# A helical minibinder against a copper A binding domain

This site poses a problem of mixed chemistry. Nonpolar side chains lie on strands and loops among aspartates, a histidine and backbone polar groups, so a binder must cover the former without stranding the latter away from water. The target is a cytochrome oxidase subunit II copper A binding domain-containing protein from the FCB group of bacteria, and the binder is a 93-residue helical minibinder.

Target sequence: MRSHIRFLLWGLILLGANGCPPALPPGPLRIQITGEEYTWQFRYPGPDGELQTDDDLTKPGEELHLPLGIEVEIELTSRDYIYTFALPHLDLHQVAVPDLTFALAFTPQTSGVFAFVGDQMCGFEHESLNGRVVVESPAAFVDWLAGP

Starting binder sequence: QRSLASRKKNKELVAEAQRKIEDAIKKNPGDEALKAALEVLKELLKKLDGSDKEIGYTMEQLAEALAQAIAKGNTKVLKKIVKYLEHLARELQ

Folding the sequences together gives this model.
Amino acid sequence: MRSHIRFLLWGLILLGANGCPPALPPGPLRIQITGEEYTWQFRYPGPDGELQTDDDLTKPGEELHLPLGIEVEIELTSRDYIYTFALPHLDLHQVAVPDLTFALAFTPQTSGVFAFVGDQMCGFEHESLNGRVVVESPAAFVDWLAGP
Amino acid sequence: QRSLASRKKNKELVAEAQRKIEDAIKKNPGDEALKAALEVLKELLKKLDGSDKEIGYTMEQLAEALAQAIAKGNTKVLKKIVKYLEHLARELQ
């Protein structure tokens, strides 16, 4: 006798979980954003699900990729100056301060390409602190994260 | 027009930052760096009464950053935050 109830419950769990990358831990996706030398560095957790470990995935600070419908917690810091980091499409902003960590928490609700805007002390604009936010399906996000 | 509304909002943000610093001083009453930071915020507030310049929402985050740097005993970060606040005060003139 096959248990259709157990298969359906498992299928519902897998469908919900398979909307998330398999290499990501349960719970919110934690991303570290670090300012240094008028650029950003984006660090995603690797298979162990922990930031600042040997399997962290470092991406160029020009494009911030986010999975649609998955809670995100950005941990923002700096190695040198005080910066600001903003997501204008969400009306969110935060400071990047050396030796301190501040959080931005949200769930991306709209797929597409948006902007992030950065600034270094006193409203100095640096094009290298600006970039694109790409909100995409969890499957596309996993493919992007696994790539170079 | 927007400058009047901007000055009121900046004053509210600086006042909140000042309250957070005052609360930190209650927890560390002998901390001279906290007292120095409070004086910088008081000077900034006075300049906001005479200025249309927006300093944005960073004042609340900077006050929180200052409180955290003090709680950690991080003098290096404390000096960077105070220097940032002094620079903002000069921009307001």
């Amino acid at each position: 006798m096959r248990s259709h109830i157990r298969f359906l419950l498992w299928g519902l769990i897998l469908l919900g979980a398979n909307g998330c990358p398999p290499a990501l831990p349960p719970g919110p996706l934690r991303i570290q954003i670090t300012g240094e030398e008028y650029t950003w560095q984006f660090r995603y957790p690797g298979p162990d699900g922990e930031l600042q470990t040997d399997d962290d995935l470092t991406k160029p600070g020009e494009e911030l990729h986010l999975p649609l419908g998955i809670e995100v917690e950005i941990e923002l810091t700096s190695r040198d100056y005080i910066y600001t980091f903003a997501l204008p499409h969400l009306d969110l902003h935060q400071v990047a301060v050396p030796d301190l960590t501040f959080a931005l928490a949200f769930t991306p609700q709209t797929s597409g390409v948006f902007a992030f805007v950065g600034d270094q002390m006193c409203g100095f604009e640096h094009e290298s602190l600006n970039g694109r936010v790409v909100v995409e399906s969890p499957a596309a996000f996993v493919d992007w994260l696994a790539g170079p | 027009q927007r400058s009047l509304a901007s000055r009121k909002k900046n004053k509210e943000l600086v006042a909140e930052a000042q309250r957070k610093i005052e609360d930190a001083i209650k927890k560390n009453p002998g901390d001279e760096a906290l007292k120095a930071a409070l004086e910088v915020l008081k000077e900034l507030l006075k300049k906001l009464d005479g200025s249309d310049k927006e300093i944005g929402y960073t004042m609340e985050q900077l006050a929180e950053a200052l409180a955290q740097a003090i709680a950690k005993g991080n003098t290096k970060v404390l000096k960077k935050i105070v220097k940032y606040l002094e620079h903002l005060a000069r921009e307001l003139q």

All structures and effects described here come from a structural model and remain unverified predictions. Each mutant is made from, and compared with, the best design so far, called the reference. Edits always refer to the binder, whose helices 3 and 4 face the target.

## The target loop from Val97 to Leu100

The first mutant combines Q68R, K76N and H87N. Binder Gln68 rests on target Leu100 and Phe102, His87 touches target Cys122, and Lys76 has no stable partner. The verdict is neutral for predicted binding, and the reference stays. Arg68 keeps both contacts and adds a hydrogen bond to the backbone of target Thr101, while Asn87 shifts to target Met121. The added bond brings no evident net gain.

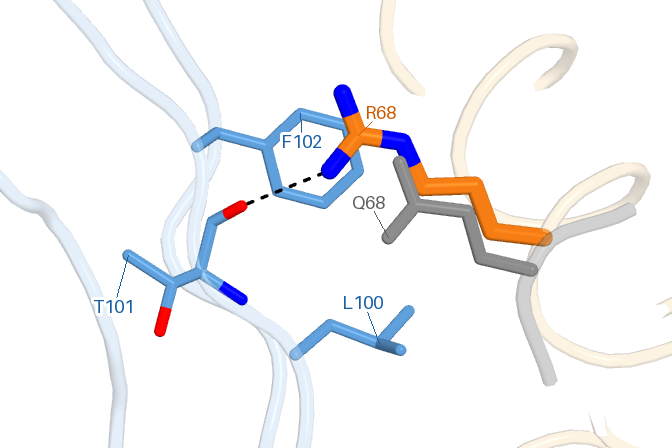
Q68R beside target Leu100, Thr101 and Phe102, with the old side chain in gray, the new one in orange and target residues in blue. Only one of the repeated predictions is pictured each time, with dashes for its possible hydrogen bonds; only those that persist from model to model count as bonds in the text.

V77L lengthens a helix 4 side chain that lies against target Pro98, Asp99 and Leu100. Next to the reference, this mutant is predicted to bind better, and it becomes the new reference. Leu77 retains Pro98 and Leu100 but trades Asp99 for target Val97. Its longer reach probably places it in more uniformly nonpolar surroundings, outweighing lost contacts at binder Gln68 and Lys80.

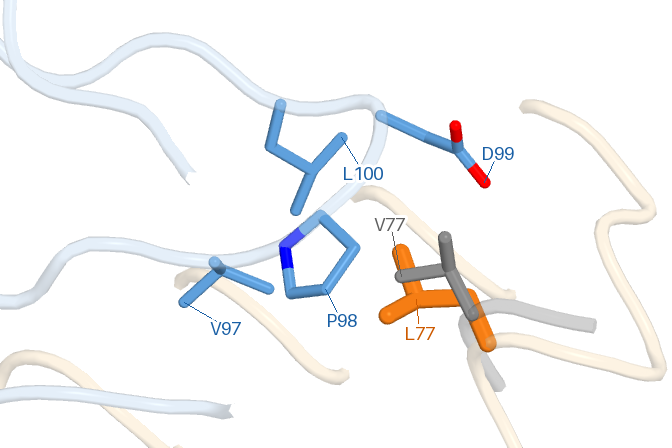
V77L with target Val97, Pro98, Asp99 and Leu100.

N74M and I81L come together. Binder Asn74, in the loop between helices 3 and 4, hydrogen-bonds to target Asp99, and Ile81 only grazes target Ile82. Here the call is that predicted binding is down. Met74 lies against Asp99 and Leu100, and Leu81 meets Ile82. Giving a carboxylate a nonpolar neighbour in place of a hydrogen-bond donor may cost more than this packing returns, although neither edit is tested alone.

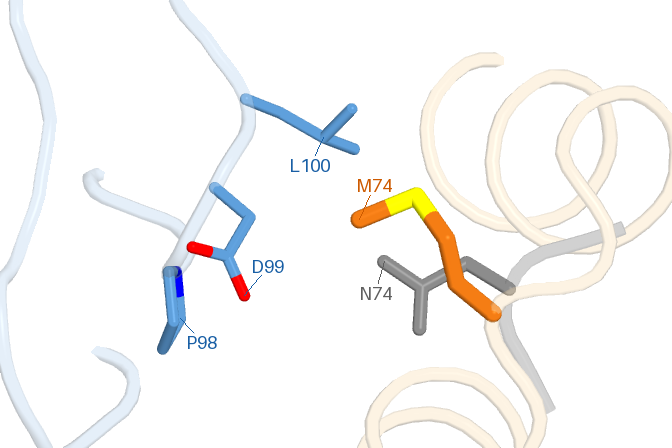
N74M with target Pro98, Asp99 and Leu100.

A65Q and K80H alter binder Ala65, which sits against target Val97 and Phe102, and Lys80, which bonds to the backbone of target Asp80. So edited, the binder is expected to bind far less strongly. The model cannot place it with confidence, so there are no new contacts to read. Glutamine may crowd the space around position 65, and histidine lacks the reach of lysine.

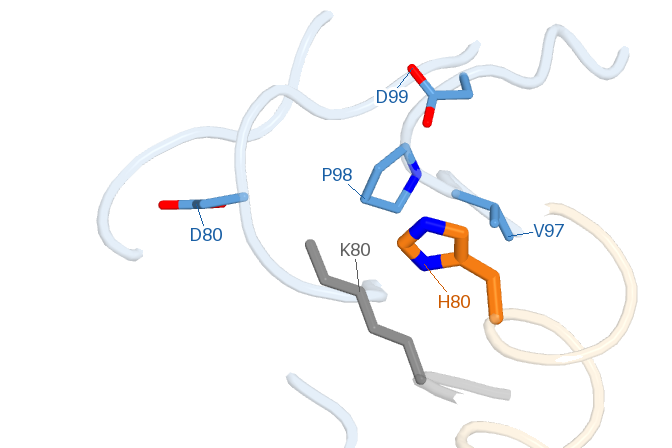
K80H with target Asp80, Val97, Pro98 and Asp99.

## The margins of the interface

K11R, E54Y and E91Q change binder residues in helices 1, 3 and 4, none of which holds a lasting target contact. The set is predicted to stabilize binding, and all three edits are carried forward. Tyr54 packs against target His93, Gln91 touches target Cys122 and bonds to its backbone, and Arg11 remains uninvolved. Binder Lys53 also gains a salt bridge to target Asp91, Tyr57 a hydrogen bond to the same aspartate, and Thr58 one to His93. Replacing a nearby glutamate with an aromatic ring plausibly eases the approach to this acidic edge, but the credit belongs to the set.

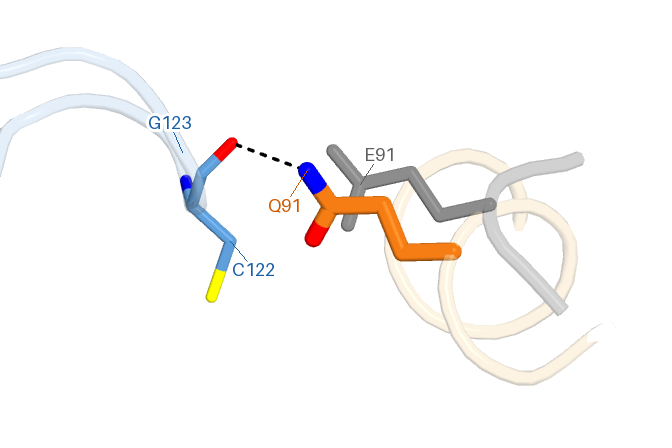
E91Q with target Cys122 and Gly123.

G50K, in helix 2, and A67V, in helix 3, also replace residues with no steady target partner. Next to the reference, the mutant is predicted to bind far better, and it takes over as the reference. Neither new side chain engages the target. Binder Gln61 gains a bond to the backbone of target Val95, while Ala65 loses target Val97 and Lys80 its bond to target Asp80. These shifts hardly explain so large a gain. The pair may act through the binder's own fold, since lysine suits a helix better than glycine and valine could fill internal space.

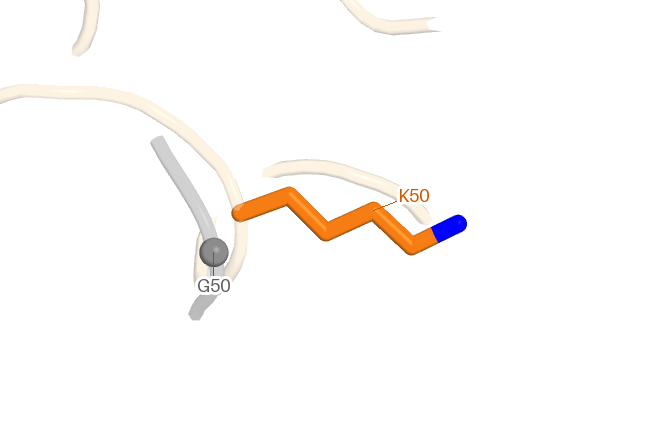
G50K, with no target residue near enough to be drawn.

## The surface between target Ile82 and Pro98

K80L removes the charge from a binder side chain that now lies across target Ile82 and Pro98. The call is that predicted binding is down, and the reference stays. Leu80 keeps both contacts, binder Thr58 and Tyr84 gain others, and His87 loses target Met121. The contacts offer no clear cause. Lysine may suit the spot because its hydrocarbon stem can pack while its charge stays near target Asp80.

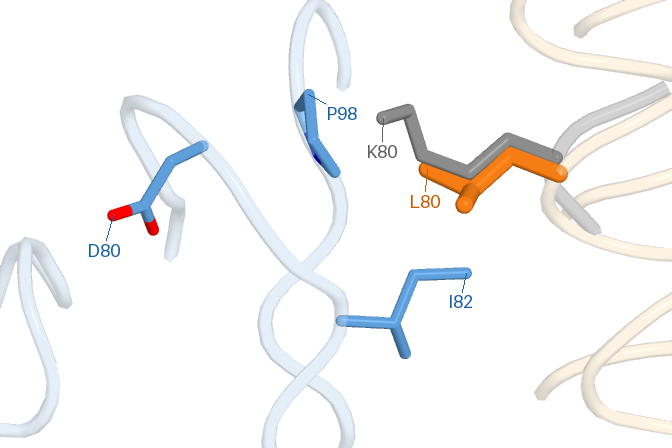
K80L with target Asp80, Ile82 and Pro98.

K80L returns alongside Y57E and K79R. Binder Tyr57 bonds to target Asp91 and rests on His93, whereas Lys79 has no regular contact. With these edits the binder is expected to bind about as strongly, and the reference is retained. Leu80 packs as before, Arg79 stays free, and Glu57 keeps only His93. Binder Tyr54 now bonds to target Thr84, and Gln61 trades its bond to the target Val95 backbone for one to Gln94. Something in the combination apparently offsets the cost of K80L, but the contacts do not identify it.

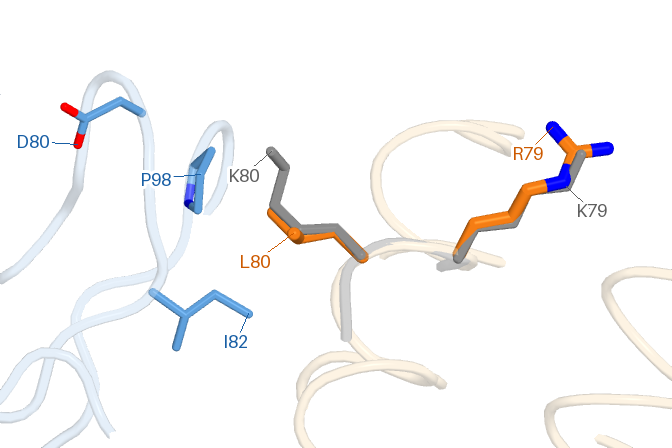
K80L and K79R with target Asp80, Ile82 and Pro98.

## Helix 3 along the target strands

I55Q makes a helix 3 residue polar, at a position with no persistent target contact. The verdict is strongly destabilizing for predicted binding. Gln55 does not engage the target either, yet the links from binder Lys53 and Tyr57 to target Asp91, and from Thr58 to target His93, all disappear. Isoleucine probably supports the helix in the position these bonds require.

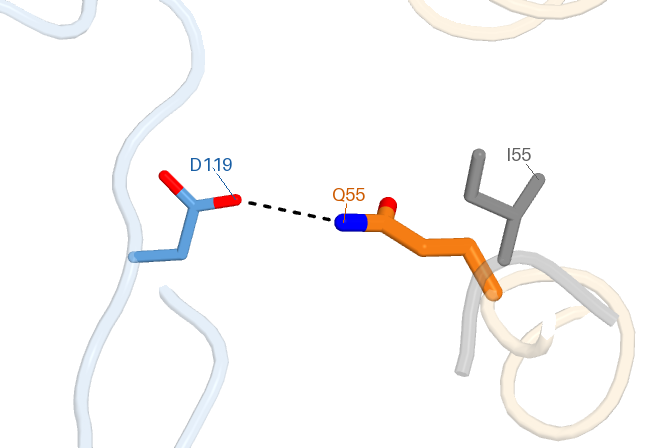
I55Q with target Asp119.

Y57L, T58S and E64F replace binder Tyr57, on target Asp91 and His93; Thr58, bonded to His93; and Glu64, against target Phe102. Next to the reference, this mutant is predicted to bind far worse. Ser58 keeps its bond, Phe64 meets Phe102 and Leu57 still touches His93. However, leucine has no hydroxyl for Asp91, and binder Gln61 releases the target Val95 backbone. Those losses may contribute, and pairing two aromatic rings does not rescue the set.

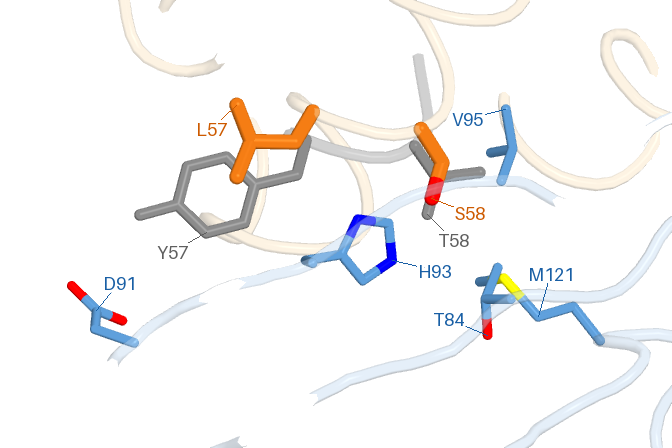
T58S and Y57L with target Thr84, Asp91, His93, Val95 and Met121.

A65L enlarges the binder methyl group that touches target Phe102. The call is that predicted binding is sharply down, and no reliable bound arrangement emerges. This single edit suggests that helix 3 passes too close to the target to admit a leucine. Because both polar glutamine and nonpolar leucine appear in poorly placed mutants, size is the likelier problem.

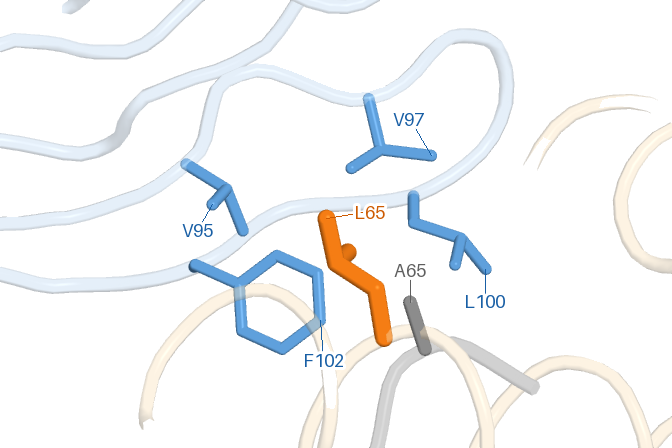
A65L laid onto the reference pose, with target Val95, Val97, Leu100 and Phe102.

N10Y is paired with Y57E, changing binder Asn10, which has no steady contact from helix 1, and again Tyr57, the partner of target Asp91 and His93. So edited, the binder is expected to bind far less strongly. Tyr10 finds no partner and Glu57 retains only His93. Binder Gln61 loses its target Val95 backbone bond, and Leu62 leaves target Ile82. A carboxylate near Asp91 could be unfavourable, but Y57E also occurs in a neutral mutant, so the loss depends on the accompanying edits or stems from N10Y.

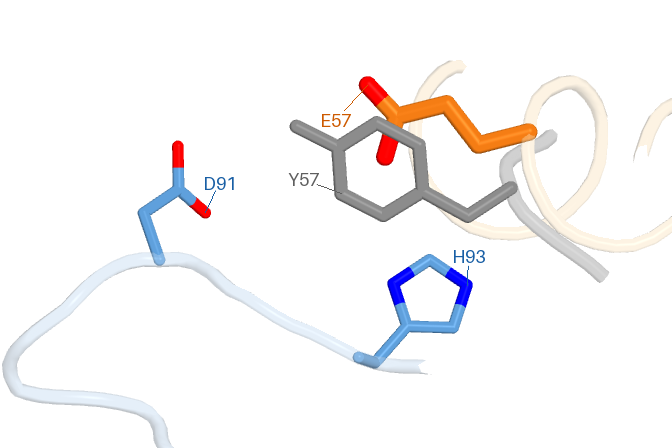
Y57E with target Asp91 and His93.

## Across the face of helices 3 and 4

K53A, L66I and L77T alter binder Lys53, which forms the salt bridge to target Asp91; Leu66, which lacks a steady contact; and Leu77, which covers target Val97, Pro98 and Leu100. The combination is predicted to be strongly destabilizing for binding. Ala53 and Ile66 hold no target partner, while Thr77 bonds to target Asp99 and the Pro98 backbone. These exposed hydrogen bonds probably cannot repay the loss of both the salt bridge and the nonpolar packing.

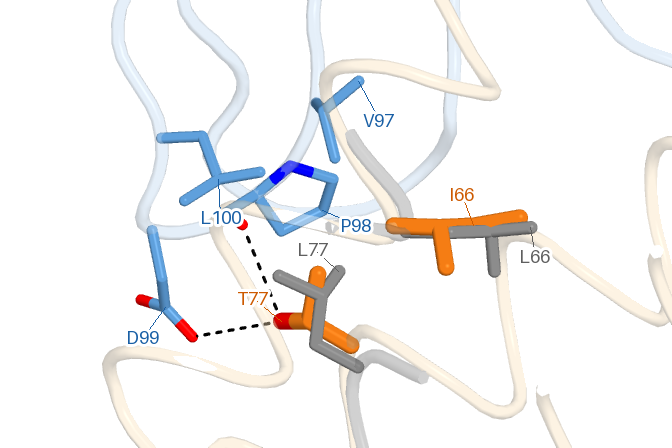
L77T and L66I with target Val97, Pro98, Asp99 and Leu100.

Q61I and K80I each introduce isoleucine. Binder Gln61 lies along target His93, Gln94 and Val95, bonding to the His93 side chain and the His93 and Val95 backbone, and Lys80 spans target Ile82 and Pro98. Next to the reference, predicted binding is worse. Ile61 packs against Gln94, Val95 and target Phe102, and Ile80 keeps only Ile82. A hydrocarbon cannot pair with the strand's backbone as an amide does, which may account for part of the decline.

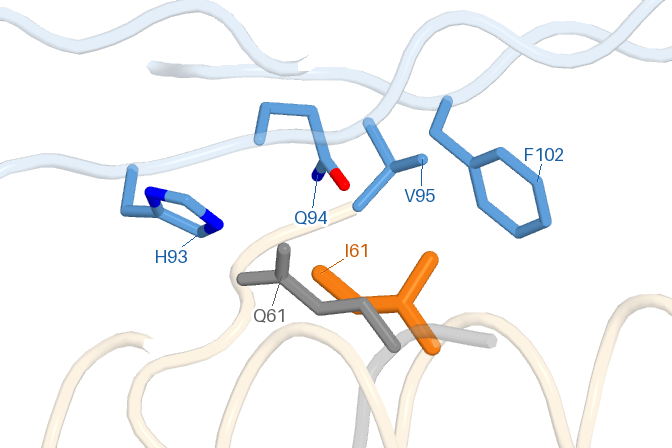
Q61I with target His93, Gln94, Val95 and Phe102.

Q91D changes binder Gln91, which in the present reference only brushes target Met121. The call is that predicted binding is down. The binder's new Asp91 makes no lasting contact, and so small a change in contacts explains little. Aspartate is a poor helix former and adds negative charge facing an acidic target, either of which could matter.

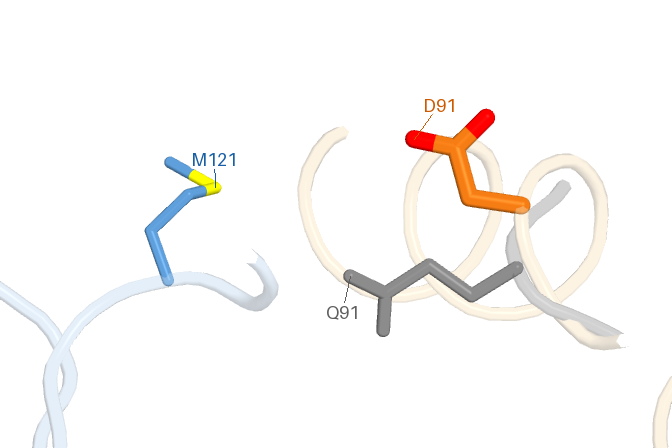
Q91D with target Met121.

Y54T and Y84M remove binder aromatic rings, Tyr54 from target His93 and Tyr84 from target Ile82 and Met121. With these edits the binder is expected to bind less strongly. Met84 preserves both contacts, but Thr54 scarcely reaches His93. Binder Thr58 and Gln61 lose their bonds to that histidine's side chain and Tyr57 releases target Asp91, although Lys72 gains a salt bridge to target Asp99. The pattern suggests that the ring at position 54 helps organize the polar edge, though its effect is not isolated.

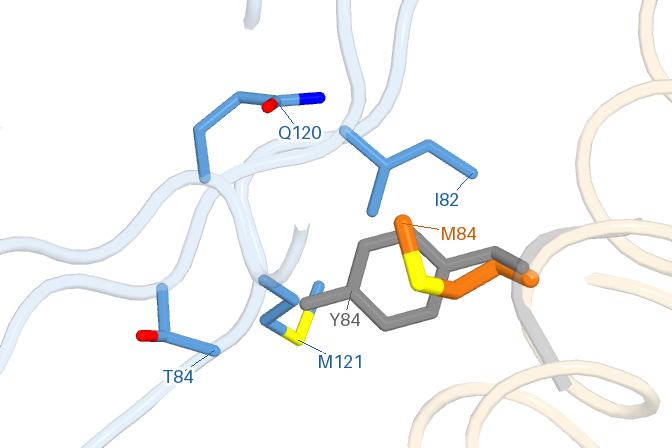
Y84M with target Ile82, Thr84, Gln120 and Met121.

E64M, A65W and L77D replace binder Glu64 and Ala65, both against target Phe102, and Leu77, on target Val97, Pro98 and Leu100. The verdict is strongly destabilizing for predicted binding, and the model finds no dependable placement. Tryptophan probably overfills position 65, while aspartate would bring charge to a nonpolar patch beside target Asp99. Either could suffice.

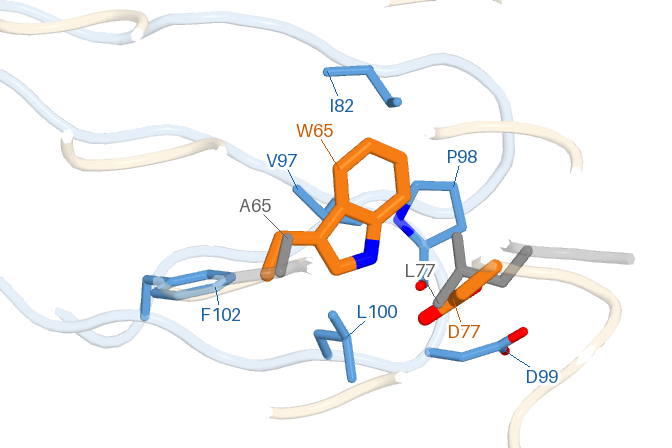
L77D and A65W laid onto the reference pose, with target Ile82, Val97, Pro98, Asp99, Leu100 and Phe102.

Q61E, E64Q and Q68E swap amides and acids along helix 3, where binder Gln61 bonds to the target His93 strand, Glu64 touches target Phe102 and Gln68 touches target Leu100. Next to the reference, the mutant is predicted to bind far worse. Glu61 bonds to target Gln94 but no longer to the backbone, and Gln64 and Glu68 hardly meet their former partners. The links to target Asp91 and the packing of binder Tyr54 also vanish. Although shaped like glutamine, a charged glutamate cannot donate hydrogen bonds, and the added negative charge may compound the loss.

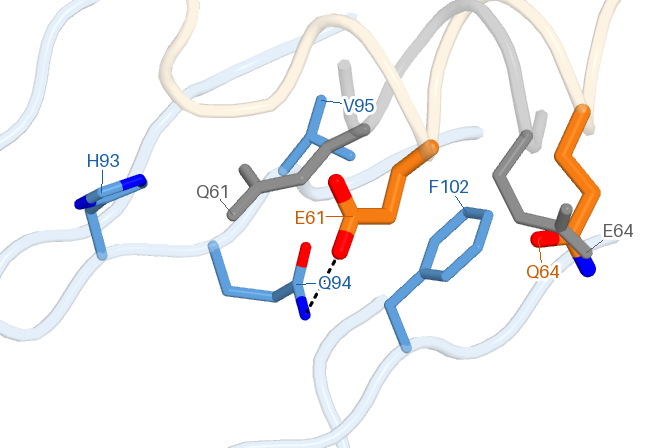
Q61E and E64Q with target His93, Gln94, Val95 and Phe102.

## The whole interface

The best design overall carries K11R, G50K, E54Y, A67V, V77L and E91Q. It is predicted to bind far better than the starting design, with a confidently modelled interface.

Final binder sequence: QRSLASRKKNRELVAEAQRKIEDAIKKNPGDEALKAALEVLKELLKKLDKSDKYIGYTMEQLAEALVQAIAKGNTKLLKKIVKYLEHLARQLQ

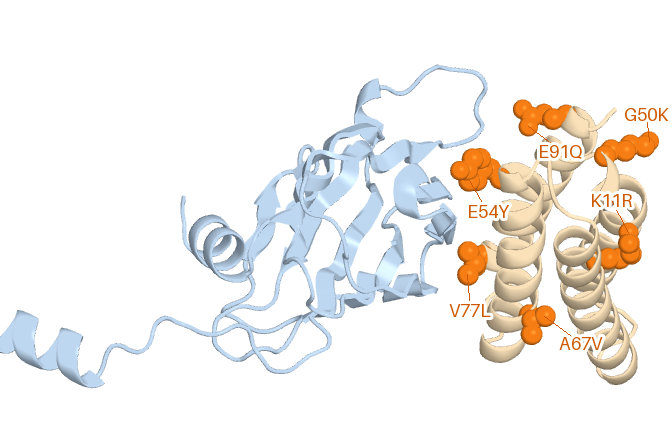
The final complex, with the target in pale blue, the binder in pale orange and side chains that differ from the start as orange spheres.

At target Asp91 and His93, the predictions favor a positive charge at binder position 53, an aromatic ring at 54 and hydroxyl groups at 57 and 58, although the evidence comes from combined edits and Tyr57 is dispensable in one setting. Position 61 appears best served by glutamine, whose amide pairs with the target strand's backbone.

Over the nonpolar surface, they favor a small alanine at binder position 65 against target Phe102, and leucine at 77 against target Val97, Pro98 and Leu100. Binder Leu62, Ile81, Tyr84, His87 and Leu88 complete the packing around target Ile82 and Met121. At the rim, lysine is preferred at binder position 80, and a hydrogen-bond donor at 74 seems to suit target Asp99. Residues without direct contacts also count, notably binder Ile55 and the Lys50 and Val67 pair.

The predictions argue against bulk at binder position 65, polar replacements at 55 or 77, and acids at 61 or 91. They also caution against trading the polar bonds to the target's aspartates and strand backbone for extra nonpolar contact.